# Side-chain requirements of a nanobody against a Thermotogota radical SAM protein

The nanobody covered a mixed surface of helix and loop on its target, a radical SAM protein from Thermotogota. Aliphatic and aromatic side chains lay there alongside glutamates, lysines and accessible backbone groups.

Target sequence: MVFVDPSGTIPISLTGKFCHMNCAHCGGHYLSHMKTLREMDQLAKEGRRSFLISGGLEEDFLVPFRKHLHQLRYLKETYELSYNFHVGFPQSPVIELEGLADVVSFDFFADPKVMEAVYGFSVEPTKLLDAIARTRVVAVPHITVGILEGHISHEYEALKMLSERFNVVVLNVFVPTPGTKFSQALPPDLLQVKELFSYAAENFEHVILGCMQPRGEYRRSLQQSVKDFVSVIVKPVFKVDFDFKGCCALWLAKSKVEVVKHVR

Starting nanobody sequence: EVQLVESGGGLVQPGGSLTLSCAASGFEFEIAIMAWYRQAPGKKRELVAAISLRGRTQYMDSVKGRFTISRDNAKNSVYLQMNSLRAEDTAVYYCARLTMLFGRNLSWGQGTLVTVSS

Backbone model:
């Protein structure tokens, strides 16, 4: 069992507090807690080395990272930085990230109707997977369990589709977002979550319990319920020494874990 | 094509009641968040009530206890029961479809006028 402290990776918004789509990664609320690209330069001078590159999505369903490539490359080479890119839903290969991204993290929806209900837009899941497969990067799939107001919906189909291409999956557990109309929504049922994690453990070499976990007694019960099905726990609720200080995707990129299945 | 068609507006006396209906098509209604907004002349459009896919409701403070939002997934319809109507409830009422995250407005109907007047 690997225990991860995600505070070692600093989240960067390339769009400041602005989210054109007002959606997915963050909404405006979560962007307010991220650092800017300018602050990243200062943090790198101060010795920070690990960054999550993200921000608000634009009409192409991507964080606008392309206009920042020169600065990002300069900083990476100058300070030997590690980058996790979490930049949305590519519809074609993002070859500009090859050699720049240490890892690419992406959220996955098997059902475009669920995605549209959540974000107000959708992409074809196979088109997303093909774009990722044609990009030479370490790419880590993420599913948010219970994203439809705590209901299990597309998650089993998403696991099935991802298991054909990946040995690893990150499972986040839905947290009702503060400041939304339904911030009082219930988290997903723990028995249903346990069953989903058990299914994932049968189909993936490594299952990761990600950073998004409801707080309080739910989080303790969650970790206790799924501990036998996961290889990694992010933010353990019990006293342990951390095996890694950084995001779990960067741990994967630095480990010898084979994230993507080879075609023989 | 997404369509939201409101009905049930009209003229009513203070203290009276109306039921607004919204017929929806062109999207997966069962997993959508639905809402009623209103706009009085010269004022900004404001949220009146919302209902989630699981039937959880939210109301603006001034309508709590007087208005009830409901949905019928078999009929792809959302309703607003308005009781104890006041002059300040006079507005065009709009049916809306929202995103689950952050309540972003995706679609609007054309509106139905409610006039509360003696």
């Amino acid at each position: 069992m690997v225990f991860v402290d995600p505070s070692g990776t600093i989240p960067i918004s390339l769009t400041g507090k602005f989210c054109h789509m007002n959606c997915a990664h963050c909404g405006g609320h979560y962007l307010s807690h991220m650092k800017t690209l300018r602050e990243m330069d200062q943090l790198a001078k101060e010795g920070r080395r690990s960054f999550l590159i993200s921000g608000g999505l634009e009409e192409d369903f991507l964080v606008p990272f392309r206009k920042h490539l020169h600065q990002l490359r300069y900083l990476k080479e100058t300070y030997e930085l590690s980058y996790n890119f979490h930049v949305g839903f590519p519809q074609s290969p993002v070859i500009e990230l090859e050699g720049l991204a240490d890892v690419v993290s992406f959220d996955f929806f098997a059902d475009p109707k669920v995605m549209e209900a959540v974000y107000g837009f959708s992409v074809e899941p196979t088109k997303l997977l093909d774009a990722i497969a044609r990009t030479r990067v370490v790419a880590v799939p993420h599913i948010t369990v219970g994203i439809l107001e705590g209901h299990i919906s597309h998650e089993y189909e998403a696991l099935k589709m991802l298991s054909e291409r990946f040995n690893v999956v990150v499972l986040n557990v839905f947290v009702p977002t503060p400041g939304t109309k339904f911030s009082q929504a219930l988290p997903p049922d723990l028995l249903q979550v346990k069953e989903l994690f058990s299914y994932a453990a049968e189909n993936f070499e490594h299952v990761i319990l990600g950073c998004m976990q409801p707080r309080g007694e739910y989080r303790r019960s969650l970790q206790q319920s799924v501990k036998d099905f996961v290889s990694v726990i992010v933010k353990p609720v019990f006293k342990v020494d951390f095996d890694f200080k950084g995001c779990c995707a960067l741990w994967l990129a630095k480990s010898k874990v084979e994230v993507v299945k080879h075609v023989r | 094509e997404v369509q939201l068609v409101e009905s049930g507006g009209g003229l009513v006396q203070p203290g009276g009641s109306l039921t607004l209906s919204c017929a929806a098509s062109g999207f997966e209604f069962e997993i959508a968040i639905m809402a009623w907004y209103r706009q009085a002349p010269g004022k900004k459009r404001e949220l009146v009530a919302a209902i989630s896919l699981r039937g959880r409701t939210q109301y603006m403070d001034s309508v709590k206890g007087r208005f009830t939002i409901s949905r019928d997934n078999a009929k792809n319809s959302v309703y607003l029961q308005m009781n104890s109507l006041r002059a300040e409830d006079t507005a065009v009422y709009y049916c809306a479809r929202l995103t689950m995250l952050f309540g972003r407005n995706l679609s609007w109907g054309q509106g139905t006028l409610v006039t509360v007047s003696s």

All structures and binding effects were computed rather than measured, and may be mistaken. Each variant was compared with the best design up to that point, termed the reference. Numbering is sequential along each chain and follows no antibody scheme.

## Variant 1: S52F

In CDR2, S52 hydrogen-bonded to target E149 and rested against target F182. With S52F, the nanobody was predicted to grip the target far less well. No reliable pose emerged, but phenylalanine lacks the bonding hydroxyl and was probably too bulky for this space.

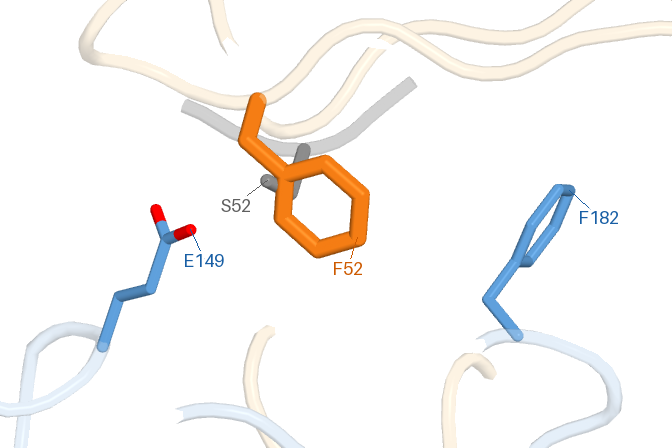
S52F beside target E149 and F182, with the old side chain gray, the new one orange and target residues blue. The close-ups each come from a single predicted structure, whose polar contacts are dashed; the description keeps to bonds found in a majority of the models.

## Variant 2: R104K

The CDR3 residue R104 lay against target N22. R104K registered as probably neutral for predicted affinity and was not retained. The lysine made no persistent contact, and binder L98 and G103 lost their interactions with target K181, suggesting that these contacts contributed little in this setting.

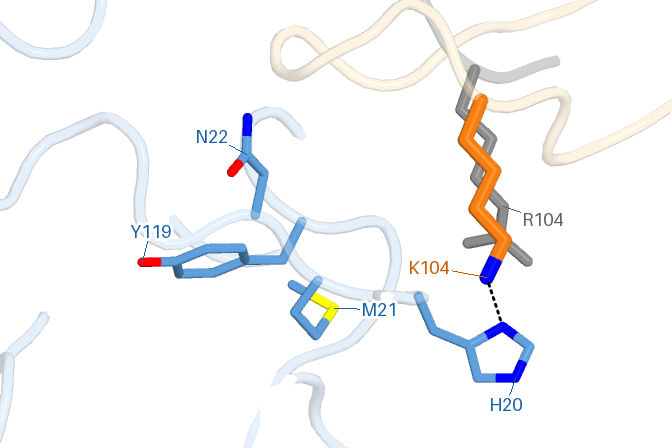
R104K with target H20, M21, N22 and Y119.

## Variant 3: R54K+L101D

Binder R54, in CDR2, formed hydrogen bonds with target E149, while L101, in CDR3, contacted target V118 and Y119 and shared a backbone hydrogen bond with the former. On this prediction, R54K+L101D would weaken binding. The variant could not be placed with confidence. Putting a carboxylate against a nonpolar surface was a plausible cause, although the two edits were not separated.

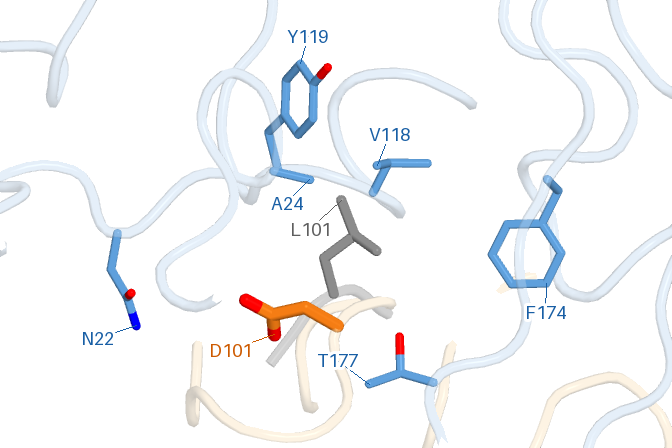
L101D among target A24, V118, Y119 and F174.

## Variant 4: F102I

The ring of F102, in CDR3, touched target C26, G27, T177 and T180. Following F102I, the modelled complex showed impaired binding. No dependable geometry was obtained; the branched isoleucine may have been a poor substitute for a flat ring spanning these two target segments.

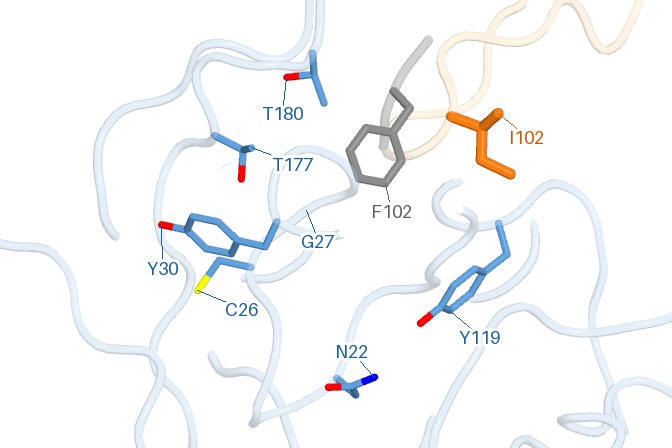
F102I near target C26, G27, T177 and T180.

## Variant 5: M100L

In CDR3, M100 lay against target V118, L148 and E149, with its backbone hydrogen-bonded to that of target A117. In a word, the prediction for M100L was better, and this variant became the reference.

Leucine kept the backbone bond and packed against target A117, V118 and L148. Elsewhere, binder R56 reached target A185, and binder R104 bonded to the backbone of target G27. The shorter, less flexible side chain probably fitted this hydrophobic patch more closely.

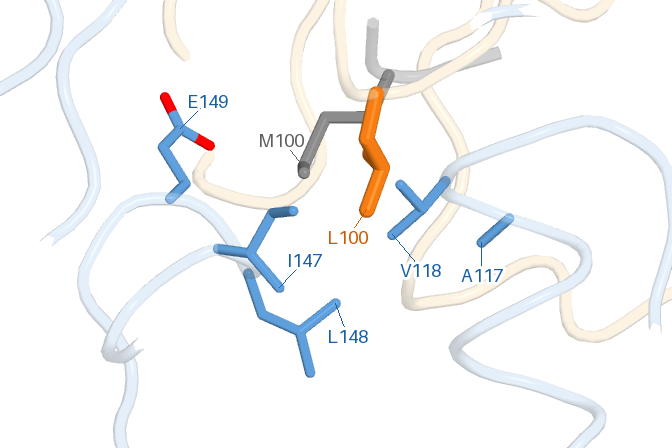
M100L with target A117, V118, L148 and E149.

## Variant 6: T99I

The CDR3 residue T99 only grazed target A24 and the stretch from A117 to G120. Relative to the reference, the computed outcome for T99I was a large loss of binding. Without a trustworthy pose, contacts could not explain it, though the loop as then composed may have lacked room for isoleucine.

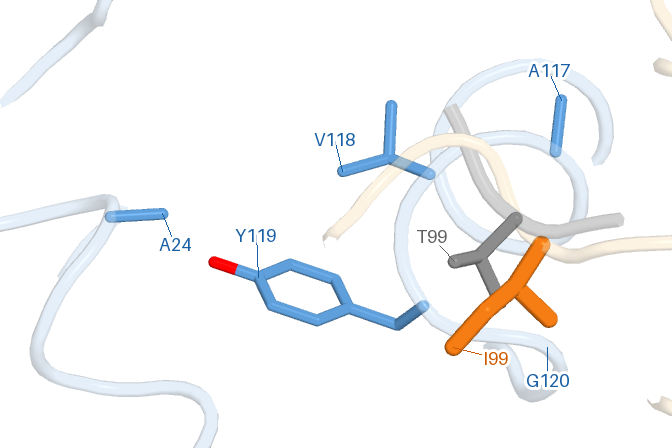
T99I near target A24 and A117 to G120.

## Variant 7: A32N+F102T

In CDR1, A32 had no stable contact, whereas binder F102 lay against target A24, C26, G27, H29, Y30, T177 and T180. With A32N+F102T, the nanobody was predicted to grip the target better, and both edits were carried forward.

The new N32 met target A117, while T102 merely brushed target N22. Binder L101 gained a backbone hydrogen bond with target V118 and contact with Y119, whose backbone also bonded to binder R104. Some contacts with target N22, A24 and K181 were lost. CDR3 may have settled more favorably against the target helix, but neither edit could be credited alone.

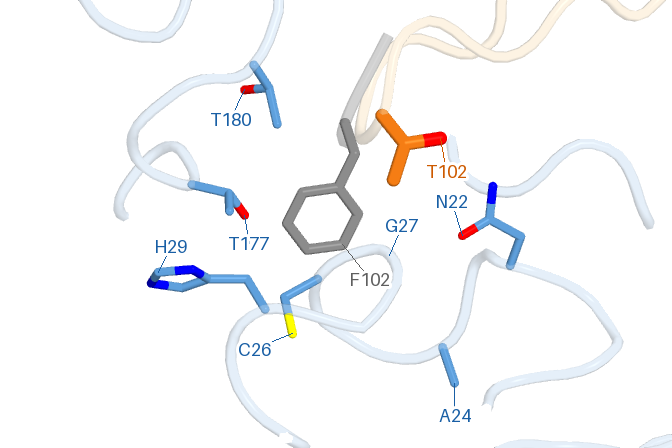
F102T with target N22, A24, C26, G27, H29, T177 and T180.

## Variant 8: T99I

In the updated reference, T99 rested against target Y119. T99I registered as a predicted gain in affinity and was retained. Isoleucine contacted both Y119 and G120 of the target, and binder L101 reached target A24 and I147, although binder R104 lost its bond to Y119.

The same edit had been strongly disfavored before A32N+F102T. That pair presumably repositioned the loop so that a larger nonpolar side chain could be accommodated.

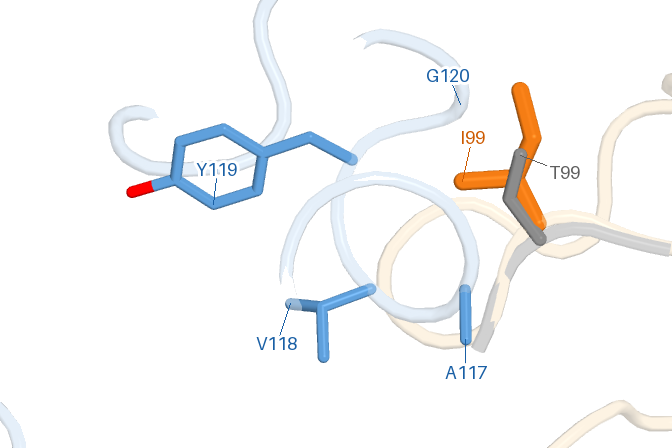
T99I with target A117, V118, Y119 and G120.

## Variant 9: L100K

Binder L100 packed against target V118 and L148 and maintained the backbone bond to A117. On this prediction, L100K would make binding much weaker. No reliable pose was found. The likely cost was burying a charge in a patch that had accepted the nonpolar methionine and leucine.

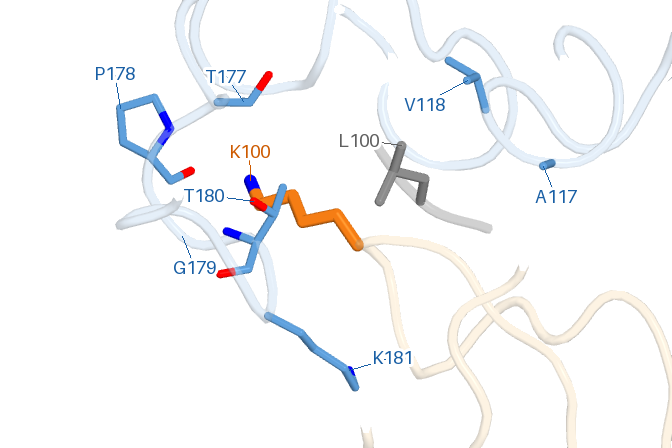
L100K laid onto the earlier design's pose, with target A117, V118 and T177 to K181.

## Variant 10: I31Y+S52M

In CDR1, I31 touched target K113, V114, A117 and L148, while binder S52 still engaged target E149 and F182. Following I31Y+S52M, the modelled complex showed severely impaired binding.

Tyrosine lost the contact with target A117, and methionine kept F182 but made no hydrogen bond to E149. Binder R54, R56 and Q58 also lost interactions, although binder E28 gained a salt bridge to target K113. Together with S52F, this suggested a need for a small polar residue at position 52, but I31Y may have shared responsibility.

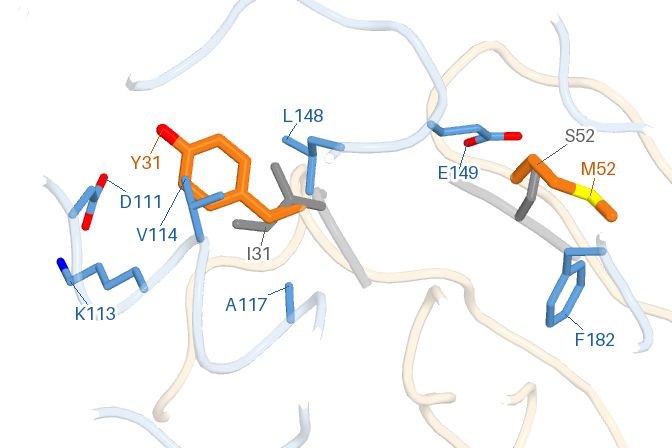
I31Y+S52M with target K113, V114, A117, L148, E149 and F182.

## Variant 11: I99V

Binder I99 lay across target Y119 and G120. In a word, the prediction for I99V was neutral, and the reference kept isoleucine. Valine preserved both contacts, implying that the additional carbon of isoleucine mattered little.

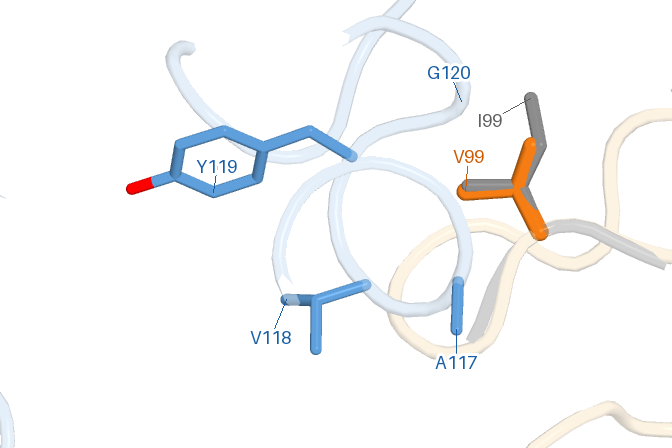
I99V beside target A117 to G120.

## Variant 12: L106T

Near the end of CDR3, L106 sat against target G120. Relative to the reference, the computed outcome for L106T was a large loss of binding. Threonine scarcely reached G120, and new contacts of binder R54 with target H151 and binder T102 with target G27 did not compensate. Leucine may have covered the backbone left exposed at glycine, or supported the conformation of CDR3.

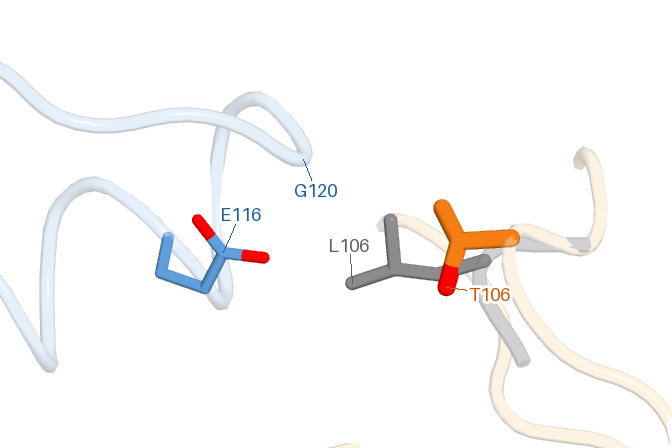
L106T with target E116 and G120.

## Variant 13: T57Y

The CDR2 residue T57 made only glancing contact with target F182. With T57Y, the nanobody was predicted to grip the target about equally well, and the reference was unchanged. Tyrosine remained just as marginal to the interface, which probably explains why its bulk was tolerated.

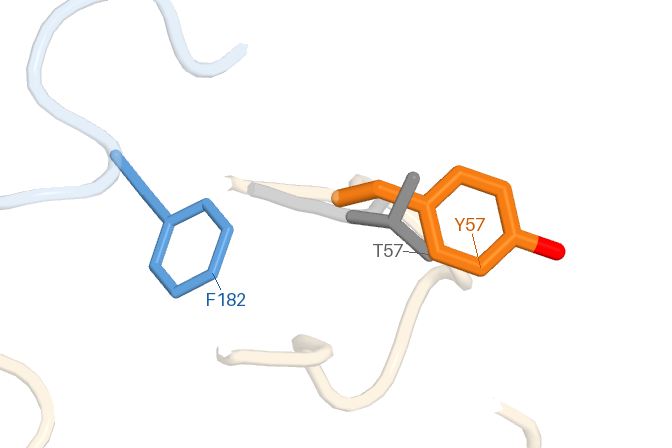
T57Y near target F182.

## Variant 14: R54M

Binder R54 lay against target E149 and hydrogen-bonded to it through both backbone and side chain. R54M registered as a predicted loss of affinity. Methionine preserved the packing and the bond from its own backbone, but not the bond to the target backbone; binder L101 also lost contact with target F174. The absence of arginine's hydrogen-bond donors was the likeliest cause.

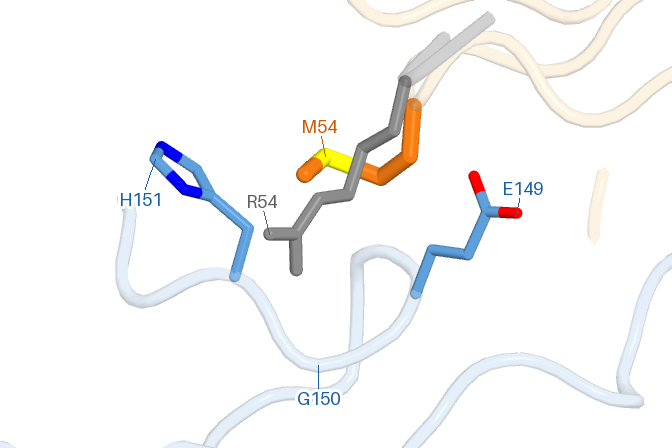
R54M with target E149, G150 and H151.

## Variant 15: L101T

Binder L101 contacted target A24, V118, Y119, I147 and F174, and shared a backbone hydrogen bond with V118. On this prediction, L101T would weaken binding. Threonine still touched A24 and V118 and bonded to the V118 backbone, but no longer reached Y119, I147 or F174. It was apparently too short and polar for this hydrophobic site.

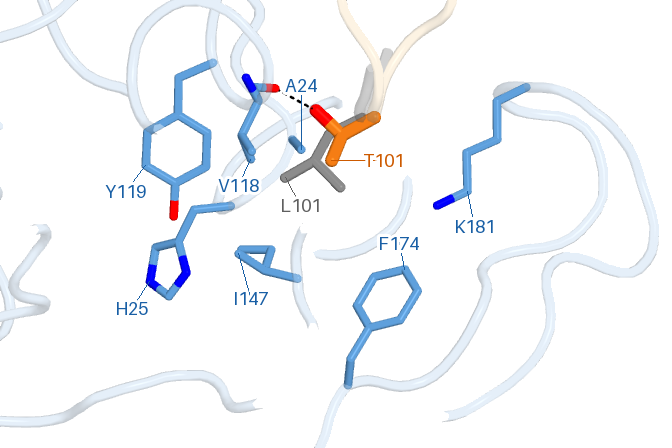
L101T among target A24, V118, Y119, I147 and F174.

## The final design: A32N+T99I+M100L+F102T

Variant 8 was the best design overall. Its predicted binding was far better than that of the starting nanobody, and its interface was modelled with moderate confidence.

Final nanobody sequence: EVQLVESGGGLVQPGGSLTLSCAASGFEFEINIMAWYRQAPGKKRELVAAISLRGRTQYMDSVKGRFTISRDNAKNSVYLQMNSLRAEDTAVYYCARLILLTGRNLSWGQGTLVTVSS

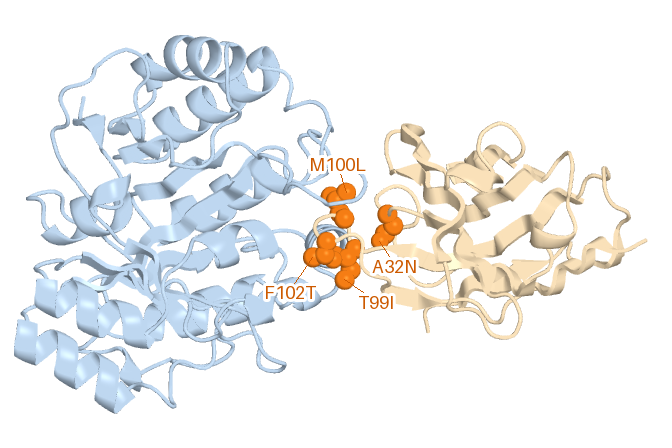
The whole final complex, with the target pale blue, the binder pale orange and side chains differing from the start as orange spheres.

## What the target asks of a binder

The predictions favored a hydrophobic CDR3 laid along target A117 to G120 and secured by backbone hydrogen bonds. Leucine was preferred at binder position 100, facing target V118 and L148; at 101, reaching target Y119, I147 and F174; and at 106, covering target G120. Isoleucine or valine suited binder position 99 once A32N+F102T was present, whereas isoleucine was strongly disfavored without that pair.

Around target E149, the models favored hydrogen-bonding side chains in CDR2: a small serine at binder position 52 and arginine at 54. Binder I31 supplied further packing and R97 a salt bridge to target E116, although neither was tested in isolation. Binder positions 57 and 104 tolerated the edits examined.

The predictions argued against bulk at binder position 52, loss of the side-chain donor at 54, charge at 100 and probably 101, and short polar replacements for the leucines at 101 and 106.